The target is a HicB-like antitoxin of toxin-antitoxin system domain-containing protein, from Hyphomicrobiales.

Target sequence: MRVVALIHKDDGTDYGVSFPDFPGCISGGASLDEALARSTEALNAHIAVMLEDGDPIPTPRALDDLKADPDYAVDFDGAVIATVPAFVAGRRSQRVNVTIDGDLLEEIDAAAKAFPGGRSGFLAQAAREKIANAR

Starting minibinder: MKKFFNFFRPNFKIKDFRYLLKNLAAQKKAYGKLNAWQLFFLFQALERLKENYPDAEELFKEMLEIAELSDDENAEEIIETIKEILKEVKERR

In silico complex, binder last:
């Protein structure tokens, strides 16, 4: 999914980045390119923490909808507009077929009963942990 | 930096402050310092937290930790303000 980002720069400052649909998600950098690259990392880390906490992920609004919202109209004043890619499991999920040992599958489903997202959520989290540990 | 950011409006919730603080801590760890916009956002969040959630001691402690990691002279005022708030919160308990 793509998320609208607002890029801010005053004379004598670096670049600041905010996300109207993700309050508290900010980034920045010494150049436009650096600010955008760091924004991708910040947004995806923010979403990862939301998923870990079990919080609902907001649906990113289109630019025209955000500009029409009087609560956010002033945030666009003087800002450069960009879109930043976000990688959310559940939002960009693909249906896949896998083969898993039957006894292991029973263990997975038992563990996933209390897990957010059930079988799919449990498997995704386990894969993320395995990927992180392979580094 | 001017009157820019409605995303710190009255509907900015406790969990949004927690996410901001985690975001800032990660960026400080990754890049070594916070830039002027990140310090400005921290100050805006402090003002909103003080106004809307004056007894949120844990969040003020987290803000203090991030501000103290900054080693930036612009953070000194923020640090002293947070310390004063924490003293007042403890006295009310």
């Amino acid at each position: 999914m793509r998320v609208v980002a607002l890029i801010h720069k005053d004379d004598g400052t670096d670049y600041g980045v905010s996300f109207p649909d993700f309050p508290g998600c900010i980034s920045g950098g010494a150049s436009l390119d650096e600010a955008l690259a760091r924004s991708t990392e910040a947004l995806n880390a923010h979403i990862a923490v939301m998923l870990e906490d079990g919080d609902p992920i907001p649906t990113p609004r289109a630019l025209d909808d955000l500009k029409a919202d009087p609560d956010y109209a002033v945030d666009f004043d003087g800002a450069v507009i960009a879109t930043v890619p976000a990688f959310v499991a559940g939002r960009r999920s693909q249906r896949v077929n896998v083969t898993i040992d039957g006894d292991l599958l029973e263990e997975i489903d038992a563990a996933a009963k209390a897990f957010p997202g059930g079988r799919s959520g449990f498997l995704a989290q386990a894969a993320r942990e395995k990927i992180a540990n392979a580094r | 930096m001017k009157k820019f950011f409605n995303f710190f409006r009255p509907n900015f919730k406790i969990k949004d402050f927690r996410y901001l603080l985690k975001n800032l801590a990660a960026q400080k760890k990754a890049y070594g310092k916070l830039n002027a916009w990140q310090l400005f956002f921290l100050f805006q969040a402090l003002e909103r937290l003080k106004e809307n959630y004056p007894d949120a001691e844990e969040l003020f402690k987290e803000m203090l930790e991030i501000a103290e990691l900054s080693d930036d002279e612009n953070a000194e005022e923020i640090i002293e303000t947070i310390k004063e708030i924490l003293k007042e919160v403890k006295e009310r308990r």

None of these binders was made or tested, and every structure and binding effect is a prediction.

We began with Phe4→Val in the binder's N-terminal loop and Trp37→His in its second helix. Predicted binding was reduced. Phe4 had only grazed the target's Val74, but Trp37 had lain against target His8, Lys9, Tyr15 and Gly16 and hydrogen-bonded to Thr13. The smaller histidine stayed near Asp14, Tyr15 and Gly16 and lost the rest. Giving up the broad indole ring was the likelier cause, though the changes came together. The starting sequence remained the working design.

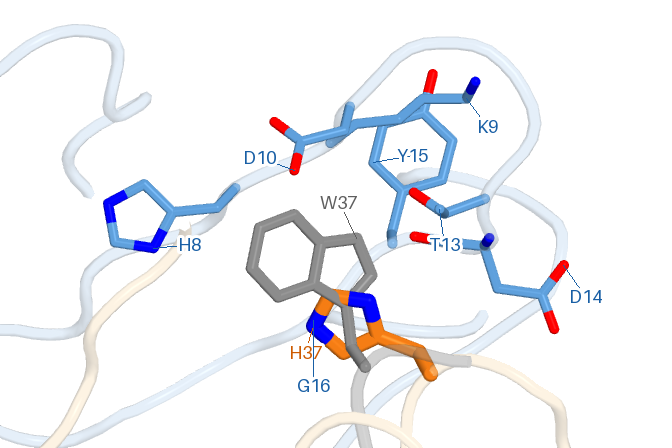
Trp37→His beside target His8, Lys9 and Thr13 through Gly16, with the old side chain gray, the new one orange and target residues blue. In every panel, a dashed line is a polar contact in that particular model; the text counts only contacts that most of the models share.

Next came Tyr19→Arg and Leu20→Phe, neighbors in the binder's first helix. This pair improved predicted binding. Like the tyrosine, Arg19 rested on target His46, Val49 and Met50, but it replaced a hydrogen bond to Asp55 with salt bridges to Asp53 and Asp55. Arginine can lay its carbon chain on a nonpolar surface while its charged tip reaches acids, which may explain the gain. Phe20 covered target Gly24 and Ile26, as leucine had, and its share was unknown. Both changes entered the working design.

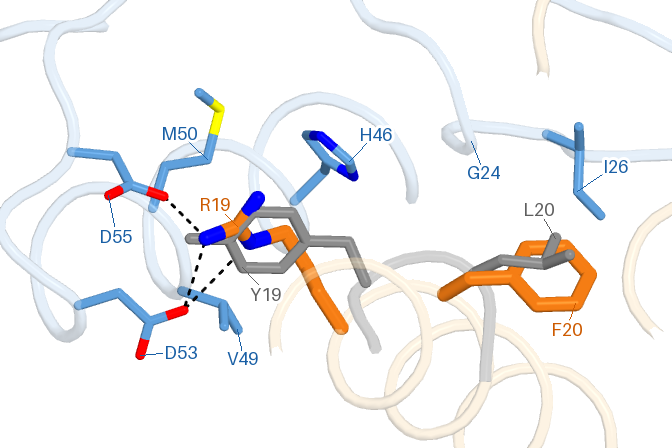
Tyr19→Arg and Leu20→Phe with target Gly24, Ile26, His46, Val49, Met50, Asp53 and Asp55.

With Phe4→Asp alone, predicted binding was essentially unchanged. The ring had brushed target Val74, and the aspartate brushed Val74 and Asp75. Such different side chains faring alike suggested that this loop position contributed little. We kept the working design.

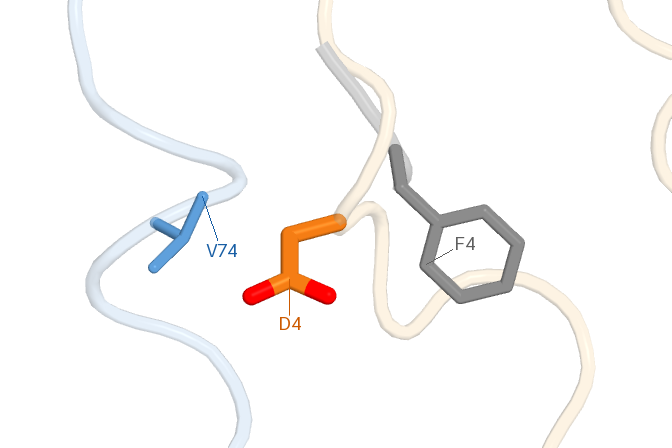
Phe4→Asp near target Val74.

Met1→Gln, at the tip of the same loop, left predicted binding about where it was. Methionine had leaned on target Thr13, while glutamine found no lasting partner. That contact appeared dispensable, as often happens at a chain's end. The change was not kept.

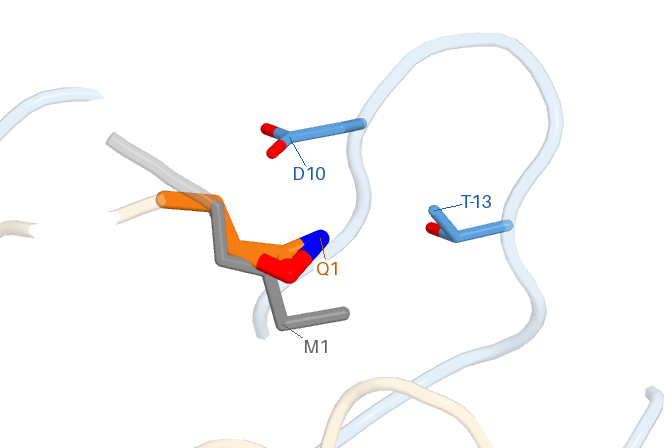
Met1→Gln near target Asp10 and Thr13.

The following variant combined Tyr31→Leu in the first helix with Phe41→Ile in the second, and it reduced predicted binding. Leu31 still touched target Arg38 but had no hydroxyl for the tyrosine's hydrogen bond to Glu41. Ile41 kept target Ile26 but no longer reached Val17. The binder's Trp37 also lost its hold on His8, Lys9 and Thr13. Either missing ring could have mattered, and both stayed in the working design.

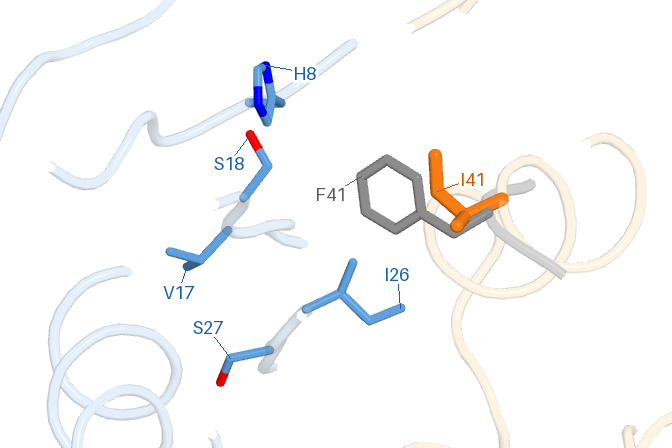
Phe41→Ile with target Val17, Ser18 and Ile26.

Then we had Lys3→Glu in the N-terminal loop, with Phe41→Leu. Here predicted binding was sharply reduced. The binder shifted on the target, and Leu41, like isoleucine before it, held Ile26 without Val17. Glu3 sat against target Val74, the lysine's hydrogen bond to the Asp77 backbone was gone, and binder Phe5 left His8 and Asp75. An acid beside this acidic stretch might have compounded the loss of the ring. Neither change was adopted.

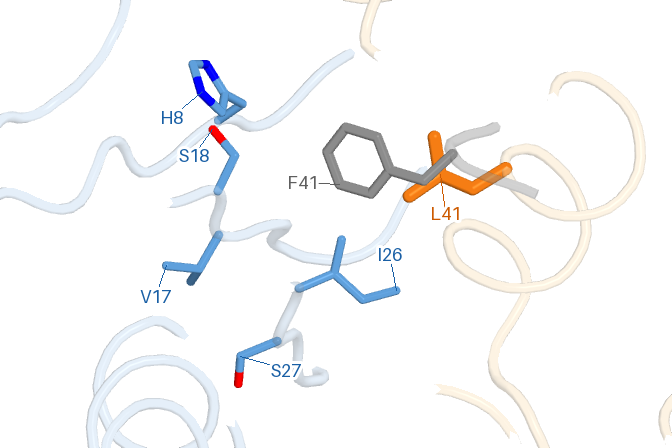
Phe41→Leu with target Val17, Ser18 and Ile26.

Lys22→Met, alone in the first helix, reduced predicted binding. The lysine had lain along target Val49 and formed a salt bridge with Glu52, whereas methionine made no stable contact. A similar length was apparently not enough, and the positive charge probably anchored this side chain at the target's acidic helix end. Lys22 stayed.

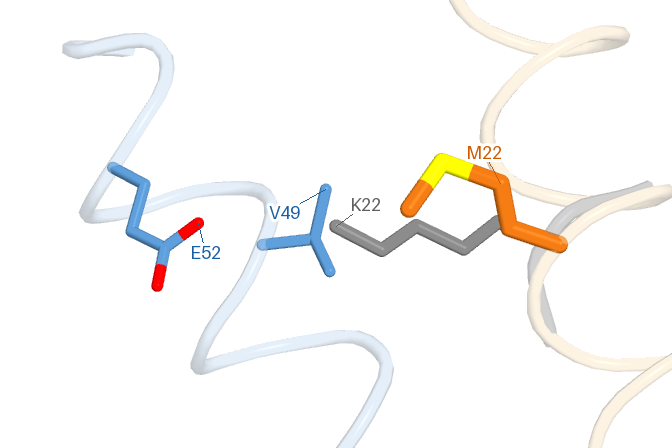
Lys22→Met beside target Val49 and Glu52.

Another variant paired Gln27→His in the first helix with Asn35→Phe in the loop between the helices. The result was a large reduction in predicted binding. Both amides had hydrogen-bonded to the target's backbone, Gln27 at Ile26 and Asn35 at Tyr15. The histidine had no consistent partner, and the phenylalanine lay against target Arg38 instead. Backbone groups demand precisely placed partners, which these rings presumably could not supply. We set both aside.

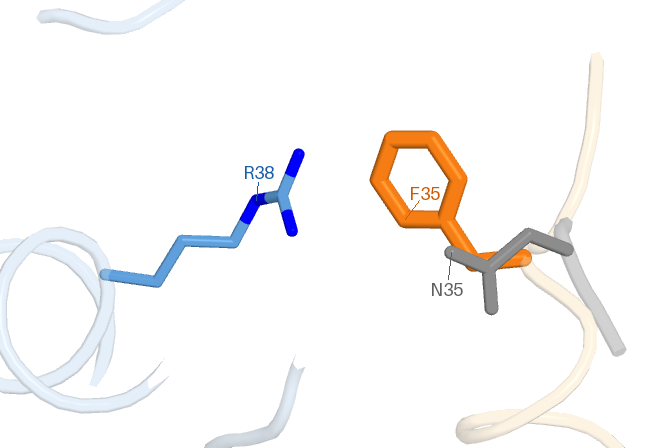
Asn35→Phe near target Arg38, with the old binder laid onto the new pose.

For Phe12→Leu in the N-terminal loop and Gln38→Glu in the second helix, predicted binding was reduced. Phe12 had covered target Pro23 and Gly24, while leucine only skimmed Pro23. Glu38 exchanged glutamine's packing along target Ile26, Ser27 and Gly28 for a hydrogen bond to the Gly28 backbone and a salt bridge with Arg38. The binder's Gln27 also lost its backbone bond. The new charge pair seemingly could not repay these losses, and the working design stood.

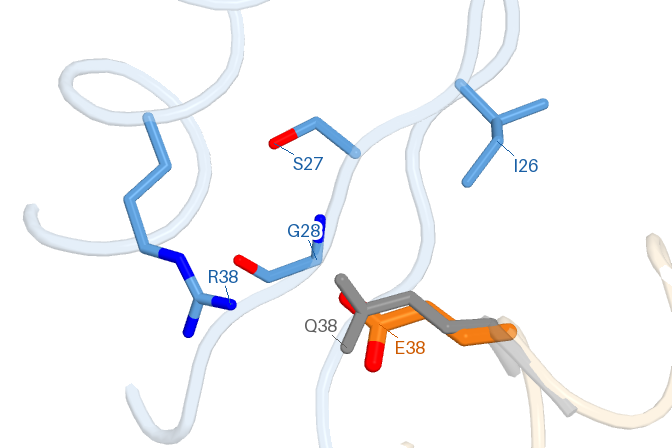
Gln38→Glu with target Ile26, Ser27, Gly28 and Arg38.

Back at the N-terminus, Met1→Lys made no appreciable difference to predicted binding. Like glutamine, lysine gave up the contact with target Thr13 and settled nowhere else, again suggesting a tolerant position. Methionine was retained.

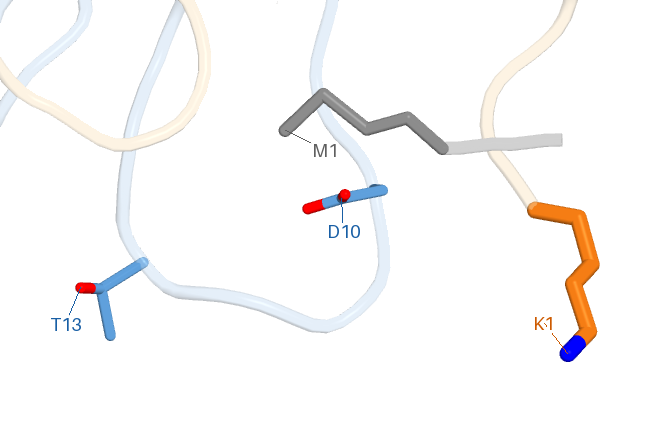
Met1→Lys near target Asp10 and Thr13.

Gln27→Glu and Tyr31→Ile, a turn apart in the first helix, together reduced predicted binding. Glu27 touched target Ser27 and paired with Arg38, but a carboxylate cannot donate a hydrogen bond, and the link to the Ile26 backbone disappeared. Ile31 stayed against target Arg38 without bonding to Glu41. Once more, a salt bridge to that arginine did not appear to offset what was surrendered. We carried neither forward.

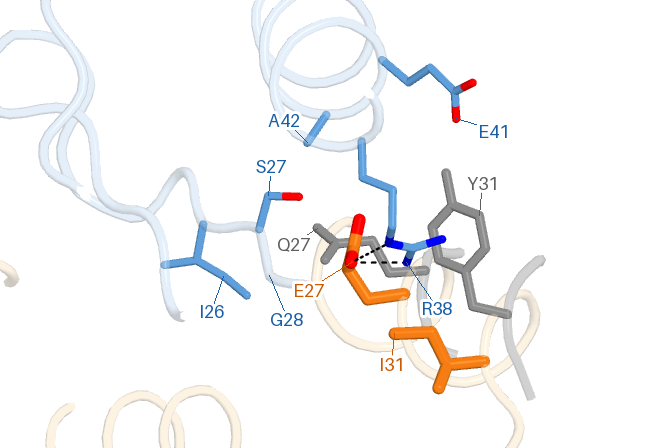
Gln27→Glu and Tyr31→Ile with target Ile26, Ser27, Arg38 and Glu41.

Phe4→Asp then returned alongside its loop neighbor Phe5→Tyr, and predicted binding was improved. Asp4 again only grazed target Val74 and Asp75. Tyr5 stayed on Asp75 but left His8, which the binder's Phe7 now touched. Because Phe4→Asp had been neutral alone, the tyrosine probably made the difference, by itself or with the aspartate. The contacts gave no clear reason why. This became the working design.

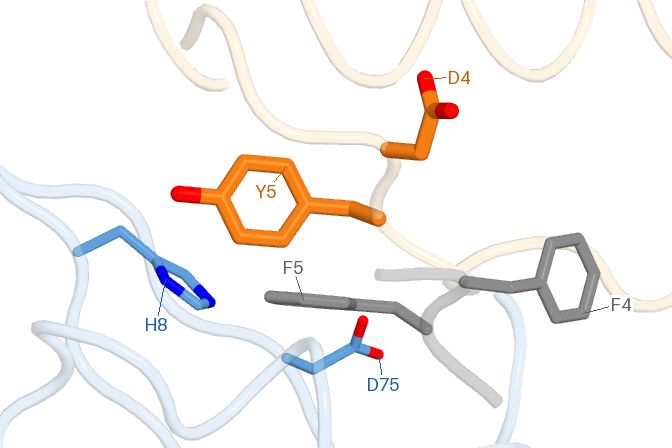
Phe5→Tyr and Phe4→Asp near target His8 and Asp75.

We moved on to Phe8→Ala in that loop, combined with Gln27→His. Predicted binding was greatly reduced. Alanine lost the ring's contact with target Gly24, and the adjacent binder Phe7 lost its backbone hydrogen bond to the same glycine. His27 lay against target Arg38 instead of bonding to the Ile26 backbone. Both large losses involving His27 had included another change, so the blame could not be apportioned. The variant was dropped.

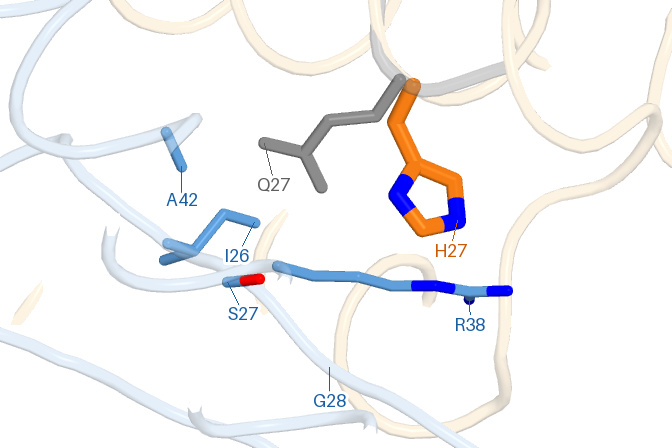
Gln27→His with target Ile26, Ser27 and Arg38.

A single change in the N-terminal loop, Arg9→Pro, improved predicted binding. The arginine had hardly reached target Tyr72, whereas proline nestled against Pro23. Nearby, binder Asn6 gained contact with Tyr72, and Phe7 with Asp75. Proline restricts the backbone, so it may have held the loop in a suitable shape while adding a small nonpolar contact. It joined the working design.

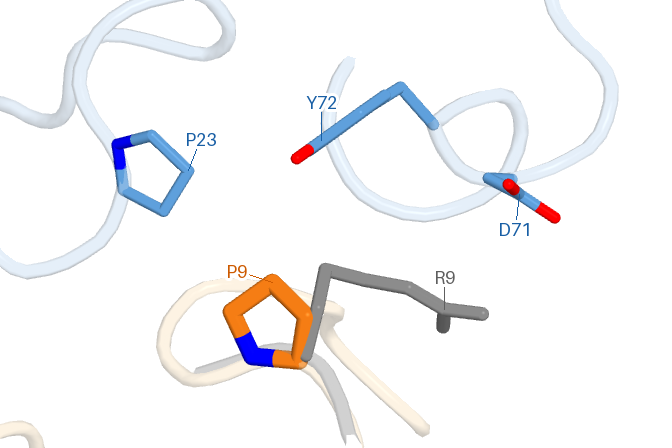
Arg9→Pro with target Pro23, Asp71 and Tyr72.

With Phe12→Ala in the loop and the reversion Arg19→Tyr in the first helix, predicted binding was strongly reduced. Alanine no longer reached target Pro23 or Gly24. Tyr19 kept the packing on target His46, Val49 and Met50, but offered Asp53 and Asp55 hydrogen bonds in place of salt bridges. The binder's Lys22 also parted from Glu52. Lost ring and lost charge may both have counted, and we kept Phe12 and Arg19.

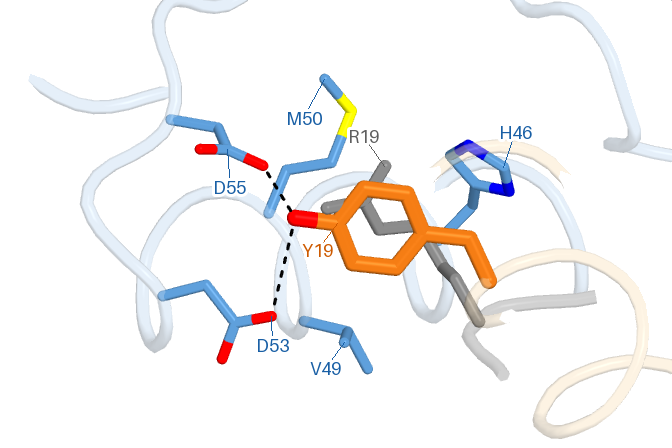
Arg19→Tyr with target His46, Val49, Met50, Asp53 and Asp55.

Tyr5→Lys in the N-terminal loop came with Asn35→Gln between the helices. This reduced predicted binding by a wide margin. Lys5 stayed against target Asp75 and hydrogen-bonded to the backbone of Val74 and Asp77, but lost the ring's packing on Val74. Gln35 scarcely touched target Asp14 and missed the bond to the Tyr15 backbone. The longer side chain may have misplaced its amide, although the loss of Tyr5 could also have been responsible. Neither was kept.

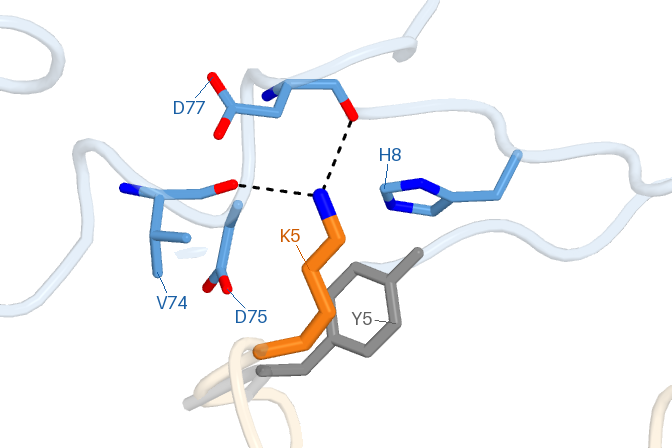
Tyr5→Lys with target Val74, Asp75 and Asp77.

The best design overall therefore carried Phe4→Asp, Phe5→Tyr, Arg9→Pro, Tyr19→Arg and Leu20→Phe. Its predicted binding was greatly improved over the start, and its interface was modelled with confidence.

Final sequence: MKKDYNFFPPNFKIKDFRRFLKNLAAQKKAYGKLNAWQLFFLFQALERLKENYPDAEELFKEMLEIAELSDDENAEEIIETIKEILKEVKERR

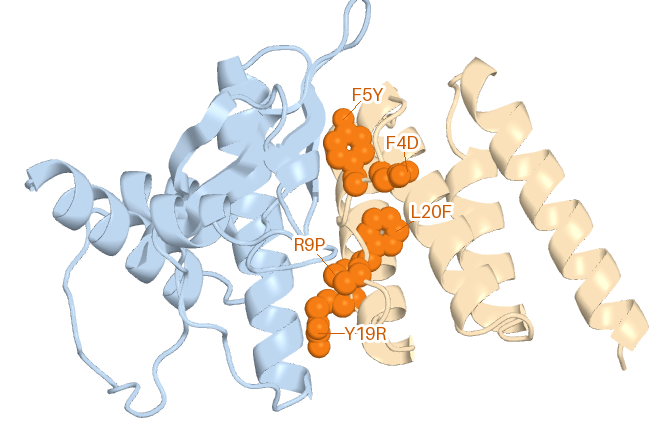
The final complex, with the target pale blue, the binder pale orange and side chains that differ from the start as orange spheres.

So what did this target want from a binder? At its acidic patch of Glu52, Asp53 and Asp55, the predictions favored long, positive side chains, the binder's Arg19 and Lys22, which also covered Val49. Along the target's strands and the Pro23–Gly24 loop, they favored broad rings: binder Phe8 and Phe12 at that loop, Phe20 and Phe41 on Ile26, and Trp37 across His8, Tyr15 and Gly16. They also favored well-placed polar groups, with binder Gln27 and Asn35 bonding to the target's backbone and Tyr31 to its Glu41. The binder's N-terminal loop did best with Tyr5 and Pro9, while positions 1 and 4 looked tolerant.

Only Lys22 and Pro9 among these preferences were established by single changes, so the rest were less certain. With that caution, the predictions argued against shrinking the interface rings, removing positive charge opposite the acidic patch, replacing the backbone-binding amides, or trading existing contacts for a salt bridge to the target's Arg38.